Researcher: The target is phosphohistidine phosphatase SixA from an Armatimonadota bacterium.

Target sequence: MARGGGQVVKLYLVRHAIAVPHFTPDYEDDSQRPLTDKGRAKMRDITRGLKALGVAPQIILSSPYVRARQTAEILREGLDVQNPIVFTENLLPLAHPDHMWEELKQYSGVDSMALVGHEPNMSALANLLLGVTRLQIVFKKGGVCHMTVDDLSGAPAAVLQWLLTPKQMIAIGNKK

Starting minibinder sequence: MTYRLLFENDNSDEDIWVEATPDEFREIVRAVRESGKLSDERRRGLEYELEMSAKRYGIEHLLQ

Here is the predicted structure of the unmutated complex.
């Protein structure tokens, strides 16, 4: 179905939640480091905050690393996302952000997407989307950055809507 | 000509970010390798994080 010409695309950049430290026994392979119990609990609370804000991605793309996948799974469950998570190496820690932007172009017709990954890739992707090169932001684990783009063609020209910390989203989720 | 180095903080959503010139990067690498106060596990973790930053900026030659 063709999109209407005035619809923006909502992007949510999500940094994975708190994971076990590098070289924790049984997880010396960085790609296999899982979330901690604290990280899982906080991410569920963050997700309640996101739901209260009306965050409703149609599709979740995720780095295949365990900590990102587990973060994406918590989001999918808590936000009632129907589509399966799509895994991409373009959200790995050192992935070049241009590759993620090119991949996004295949999602014409999708109005809202969450992208789950790592620093420094998340900050680099934010810089690319905003058309800047030296933006320094504090992107905490479990943090979420919301942007909109007019479409997924050409060069990115996003508008930053908000960047929220875990504490802020948890506080929002506790309000009734 | 500075690099923004990322160090993860254990069991915390906060990171440690350090701005470093090329010379400061070399000094940090040396300090991590030569520290008598780091456990082997912690040293390996910091070395991994320095390697990731070096790959990000194409400065692996400064790890030597």

Modeller: All structures and binding outcomes here are computed predictions, not laboratory measurements.

Researcher: The first trial makes the binder mutations M1Q, N11E and Y48F. How does it stack up against the starting design, our reference?

Modeller: Roughly level in predicted binding, so the reference stays. Without its hydroxyl, binder residue 48, on the second helix, loses a hydrogen bond to target D30, but its ring still lies against target H22, F23 and D30. Binder residue 11 keeps its backbone hydrogen bond to target K38, and residue 1 has no lasting contact.

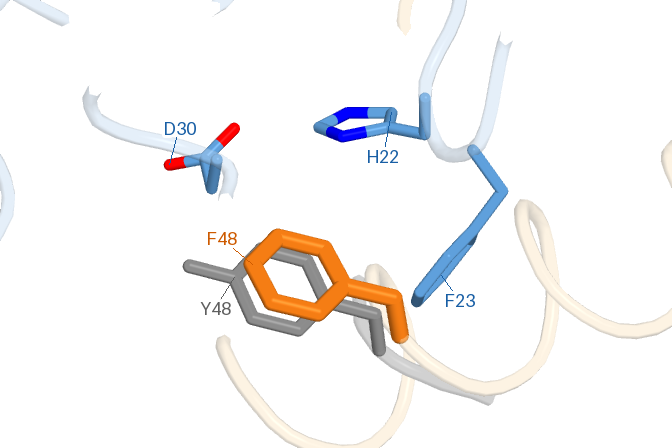
Y48F beside target H22, F23 and D30, with the old side chain gray, the new one orange and target residues blue. Here and below, any dashes link polar atoms that lie close in one sampled model; a bond that most other predictions lack is treated as absent in the text.

Researcher: Is Y48F with E49D worse at binding than the reference?

Modeller: No, it is predicted to be equivalent, and is not kept. The shorter aspartate at binder position 49 still hydrogen-bonds to target H22 but no longer rests against it. A few binder loop contacts also go, at no apparent cost.

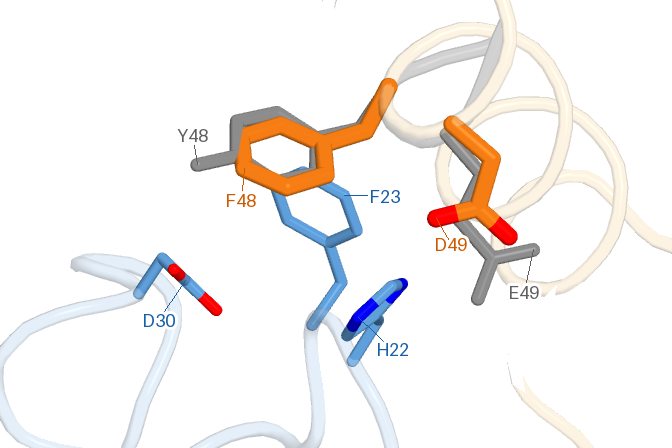
Y48F and E49D with target H22, F23 and D30.

Researcher: Suppose I claim that M52Q with K55I makes a better binder. Do you agree?

Modeller: I disagree; predicted binding is far worse. In the reference, binder M52 lies against target P93 and L94, and binder K55 against that same leucine. The variant has no reliable placement, so disruption of this nonpolar patch is only an inference.

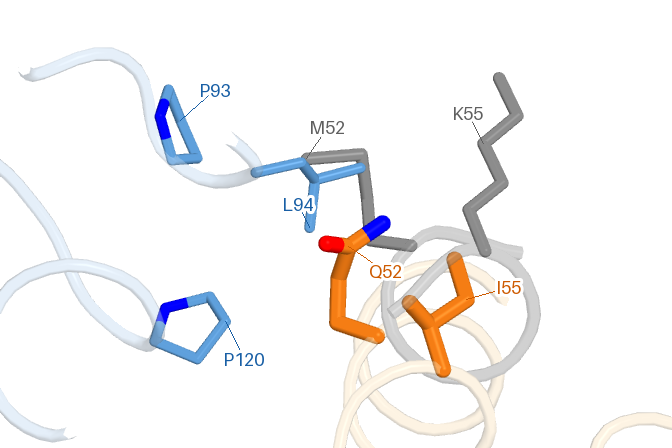
M52Q and K55I with target P93, L94 and P120.

Researcher: How does the combination of D10M, D15Q and M52V compare?

Modeller: Far behind in the predictions, with no trustworthy bound structure. Binder D10 originally touches target P21, and binder D15 forms a salt bridge with target R15. Glutamine removes that negative charge, while valine at 52 has less reach toward target L94. Any of the three could contribute.

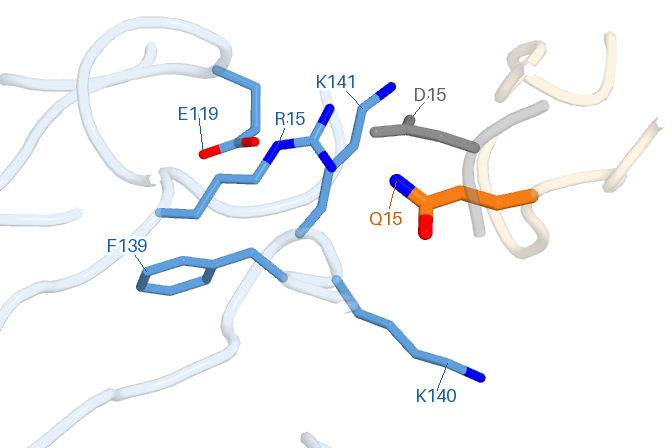
D15Q with target R15, E119, F139, K140 and K141.

Researcher: Is the D13L, R44Y and K55V variant worse?

Modeller: Yes, it is predicted to be much worse, and its position on the target is uncertain. In the reference, binder D13 sits against target K140 and K141 and pairs with target K42, while binder R44 pairs with target E28. Neither replacement can form a salt bridge, which may matter, as may shortening binder residue 55.

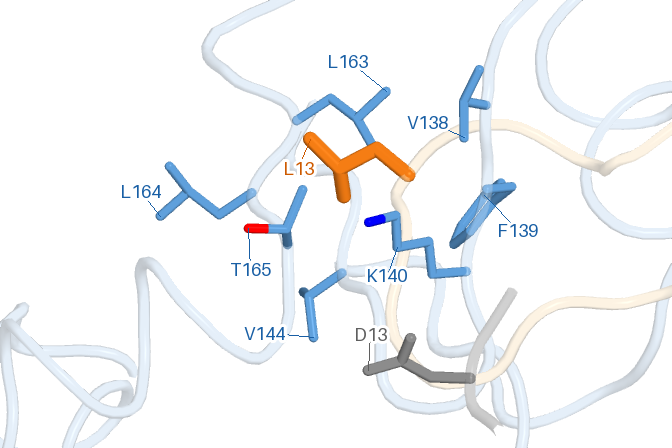
D13L, laid onto the earlier design's pose, near target V138, F139, K140 and L164.

Researcher: My next claim is that D13W, R44H and M52L improve binding. Agree or disagree?

Modeller: Disagree; modelled binding is worse. The same two charged binder residues are replaced, and a branched leucine takes over from the methionine beside target L94. Lost charge pairing is plausible, but there is no dependable complex to show the new contacts.

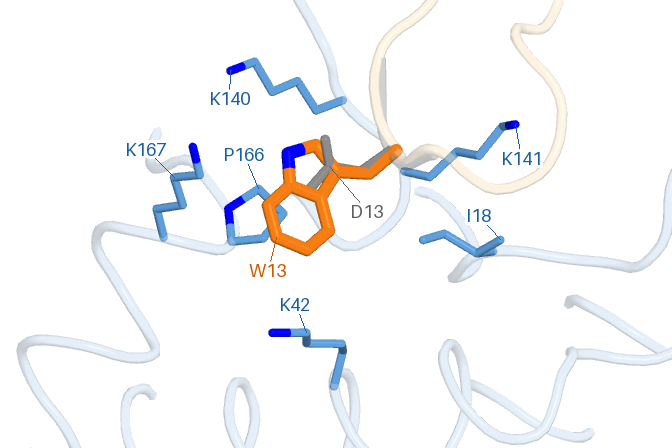
D13W with target I18, K42, K140, K141 and P166.

Researcher: Where do L6F, N11E and Q64N stand against the reference?

Modeller: Far ahead in predicted binding, and this becomes the reference. On the binder's first strand, L6 touches only target E119, whereas F6 also reaches target P120, and aromatic rings often sit well against proline. Binder residue 11 loses its backbone bond, and residue 64 has no stable contact either way. Binder E8 trades target R33 for R15, and binder D10 gains hydrogen bonds to target H22. The larger ring could explain the gain, but no trial isolates it.

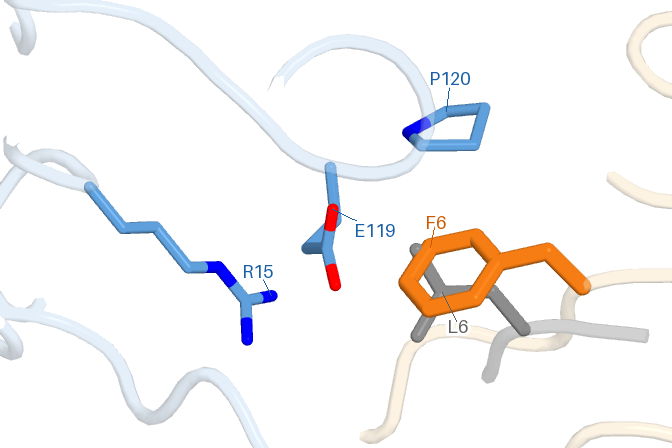
L6F with target R15, E119 and P120.

Researcher: Does adding E41Q and M52Q make binding worse?

Modeller: No, it is predicted to be better, and both join the reference. Binder E41 has no steady partner, but Q41 lies against target F23 and hydrogen-bonds to the backbone of target H22. An amide can donate a hydrogen bond where a carboxylate cannot, which may help. Binder Q52 still touches target L94, so glutamine is tolerated here despite the earlier loss alongside K55I.

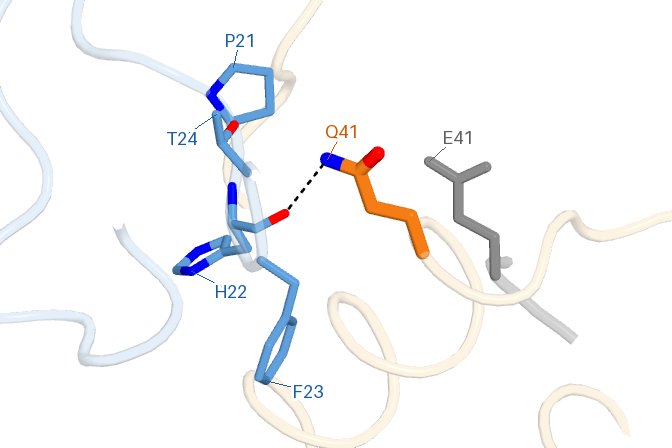
E41Q with target P21, H22, F23 and T24.

Researcher: Would you agree that R4L, E34S and Q41K give a better binder?

Modeller: No, computed binding is about equal, so the reference stands. Binder L4 only grazes target Q136, which the arginine rested against. Binder K41 loses the glutamine's contacts, and position 34 has none to lose. New hydrogen bonds, from binder T2 to target R134 and binder D10 to target H22, may compensate.

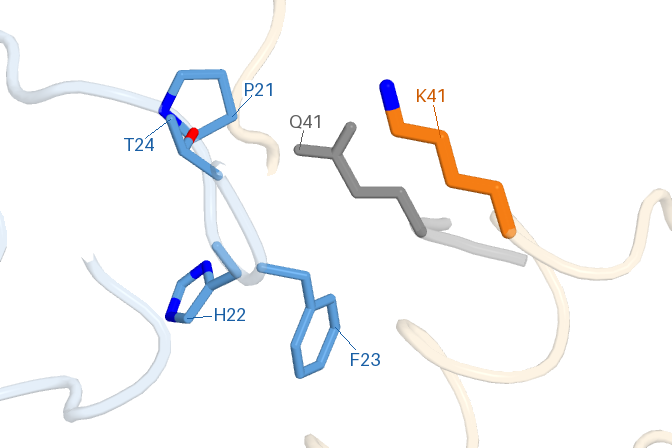
Q41K with target P21, H22, F23 and T24.

Researcher: How does F6K with E49L measure up?

Modeller: Far behind the reference, by prediction, with no reliable bound arrangement. A flexible, charged lysine replaces the binder's ring beside target E119, and leucine cannot supply the glutamate's hydrogen bond to target H22. Either change could be responsible.

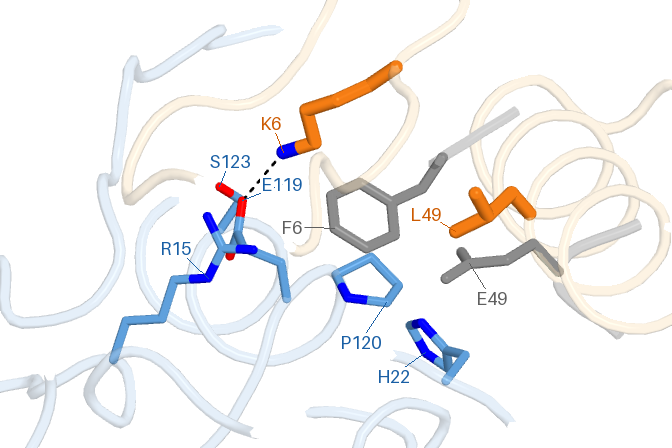
F6K and E49L with target R15, H22, E119, P120 and S123.

Researcher: Is the trial with D10P, R44K and K55M worse than the reference?

Modeller: Yes, predicted binding is worse. The new residues still touch target P21, F23 and L94, respectively. However, binder K44 lacks the arginine's salt bridge to target E28, and binder E8 loses its bridge to target K141. Weaker charge pairing is one possible reason.

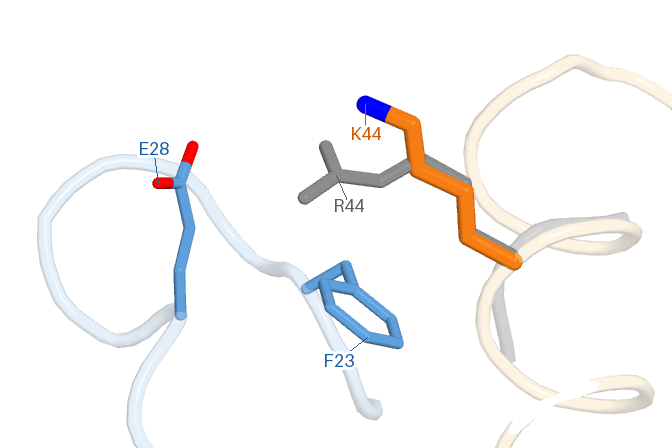
R44K with target F23 and E28.

Researcher: Say I claim that S39T with Y48F binds better. Agree or disagree?

Modeller: Disagree; it is predicted to be about equal, and neither mutation is kept. Binder loop position 39 makes no lasting contact before or after. Binder F48 again keeps the ring contacts without the hydrogen bond to target D30, suggesting that the hydroxyl is dispensable.

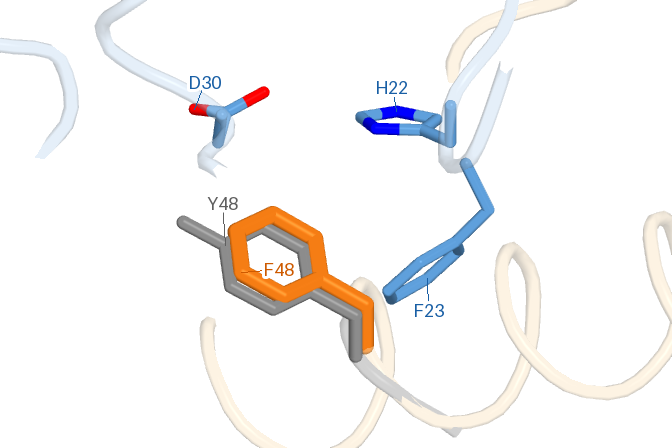
Y48F with target H22, F23 and D30.

Researcher: How do F6L and E8G stack up against the reference?

Modeller: Behind it in modelled binding. Binder L6 still touches target E119, but glycine at binder position 8 gives up salt bridges to target R33 and K141 and may loosen the loop. Binder W17 also leaves target P120. The two mutations' effects cannot be separated.

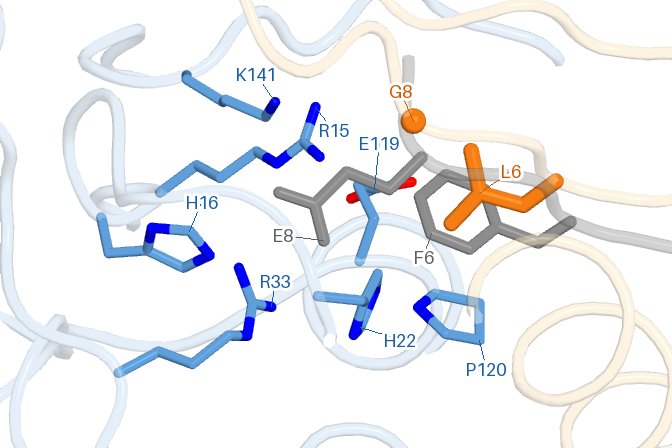
E8G and F6L with target R15, R33, E119, P120 and K141.

Researcher: Do R4K, D40P and Q41K weaken binding?

Modeller: No, the prediction is equivalent, and the reference is unchanged. Binder residue 4 goes from resting on target Q136 to brushing target L135, while binder P40 and K41 have no stable contacts. As in the other Q41K trial, binder D10 gains a hydrogen bond to target H22, perhaps offsetting the glutamine's loss.

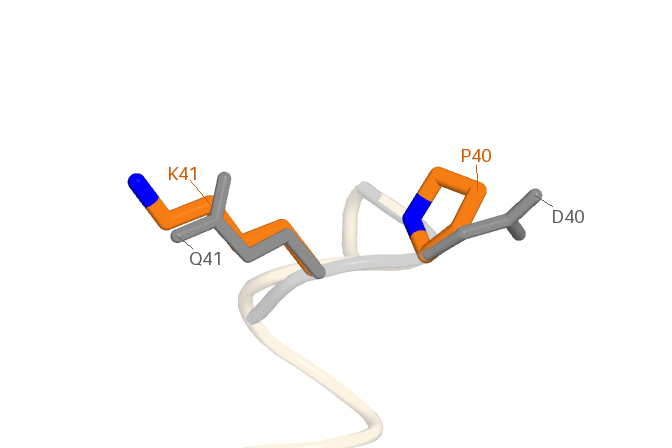
Q41K and D40P, with the old binder laid onto the new pose and no target residue near enough to draw.

Researcher: Take the claim that Q41R, Q52M and S53A improve on the reference. Do you agree?

Modeller: I disagree; the variant is expected to bind worse. Binder R41 only skims target P21, H22 and F23, binder M52 keeps the contact with target L94, and binder position 53 remains without a partner. Hydrogen bonds from binder positions 41 and 49 to target H22 both disappear, which may outweigh the one binder D10 gains.

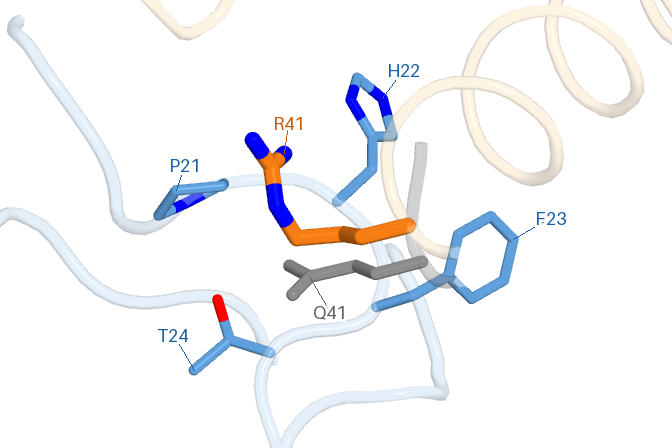
Q41R with target P21, H22, F23 and T24.

Researcher: How does the T21N, Y48F and L50A variant compare?

Modeller: Ahead in predicted binding, so it becomes the reference. Binder positions 21 and 50 have no persistent target contact before or after, and binder F48 keeps its ring contacts without the hydroxyl's bond. Binder E8 and D10 settle against target H22, while salt bridges to target K42 and E28 go. Earlier Y48F trials come out level, and these contacts do not clearly explain the gain.

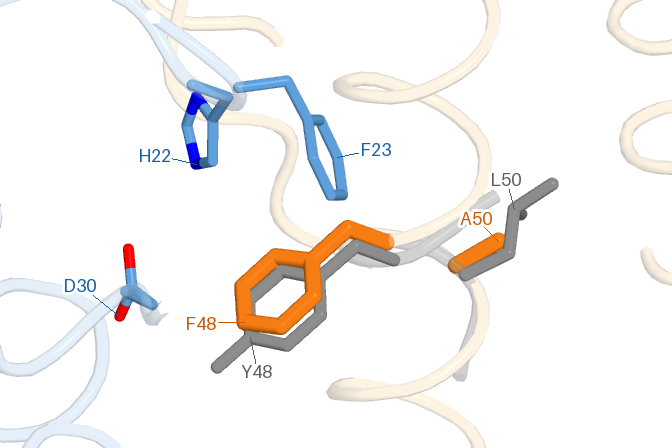
Y48F and L50A with target H22, F23 and D30.

Researcher: Which design is best overall?

Modeller: This last one, which is predicted to bind far better than the start. It carries L6F, N11E, T21N, E41Q, Y48F, L50A, M52Q and Q64N.

Final sequence: MTYRLFFENDESDEDIWVEANPDEFREIVRAVRESGKLSDQRRRGLEFEAEQSAKRYGIEHLLN

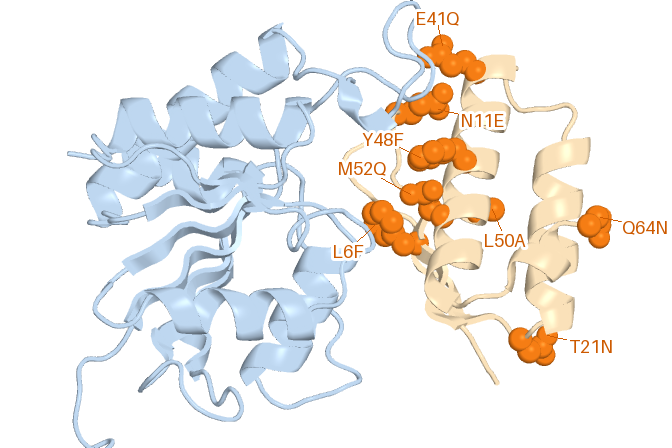
The final complex, with the target pale blue, the binder pale orange and side chains that differ from the start as orange spheres.

Researcher: What does this target want from a binder?

Modeller: The predictions favor aromatic rings on the binder's strands, F6 and W17, around target P120. Between them, they favor an acidic loop facing the target's basic residues: binder E8 pairs with target R33 and K141, binder D13 with target K140, and binder D15 with target R15.

Around target H22 and F23, they favor a ring at binder position 48, with or without a hydroxyl, and hydrogen-bonding side chains at binder positions 10, 41 and 49, although Q41 appears replaceable. Binder Q52 and K55 cover target L94, suggesting that long polar side chains can serve against a nonpolar residue.

The changes to avoid are stripping charge from binder positions 8, 10, 13 or 15, replacing F6 or R44, and putting nonpolar residues at 49 or 55. Each appears only in variants with weaker predicted binding, but always alongside other mutations, so its individual cost remains uncertain.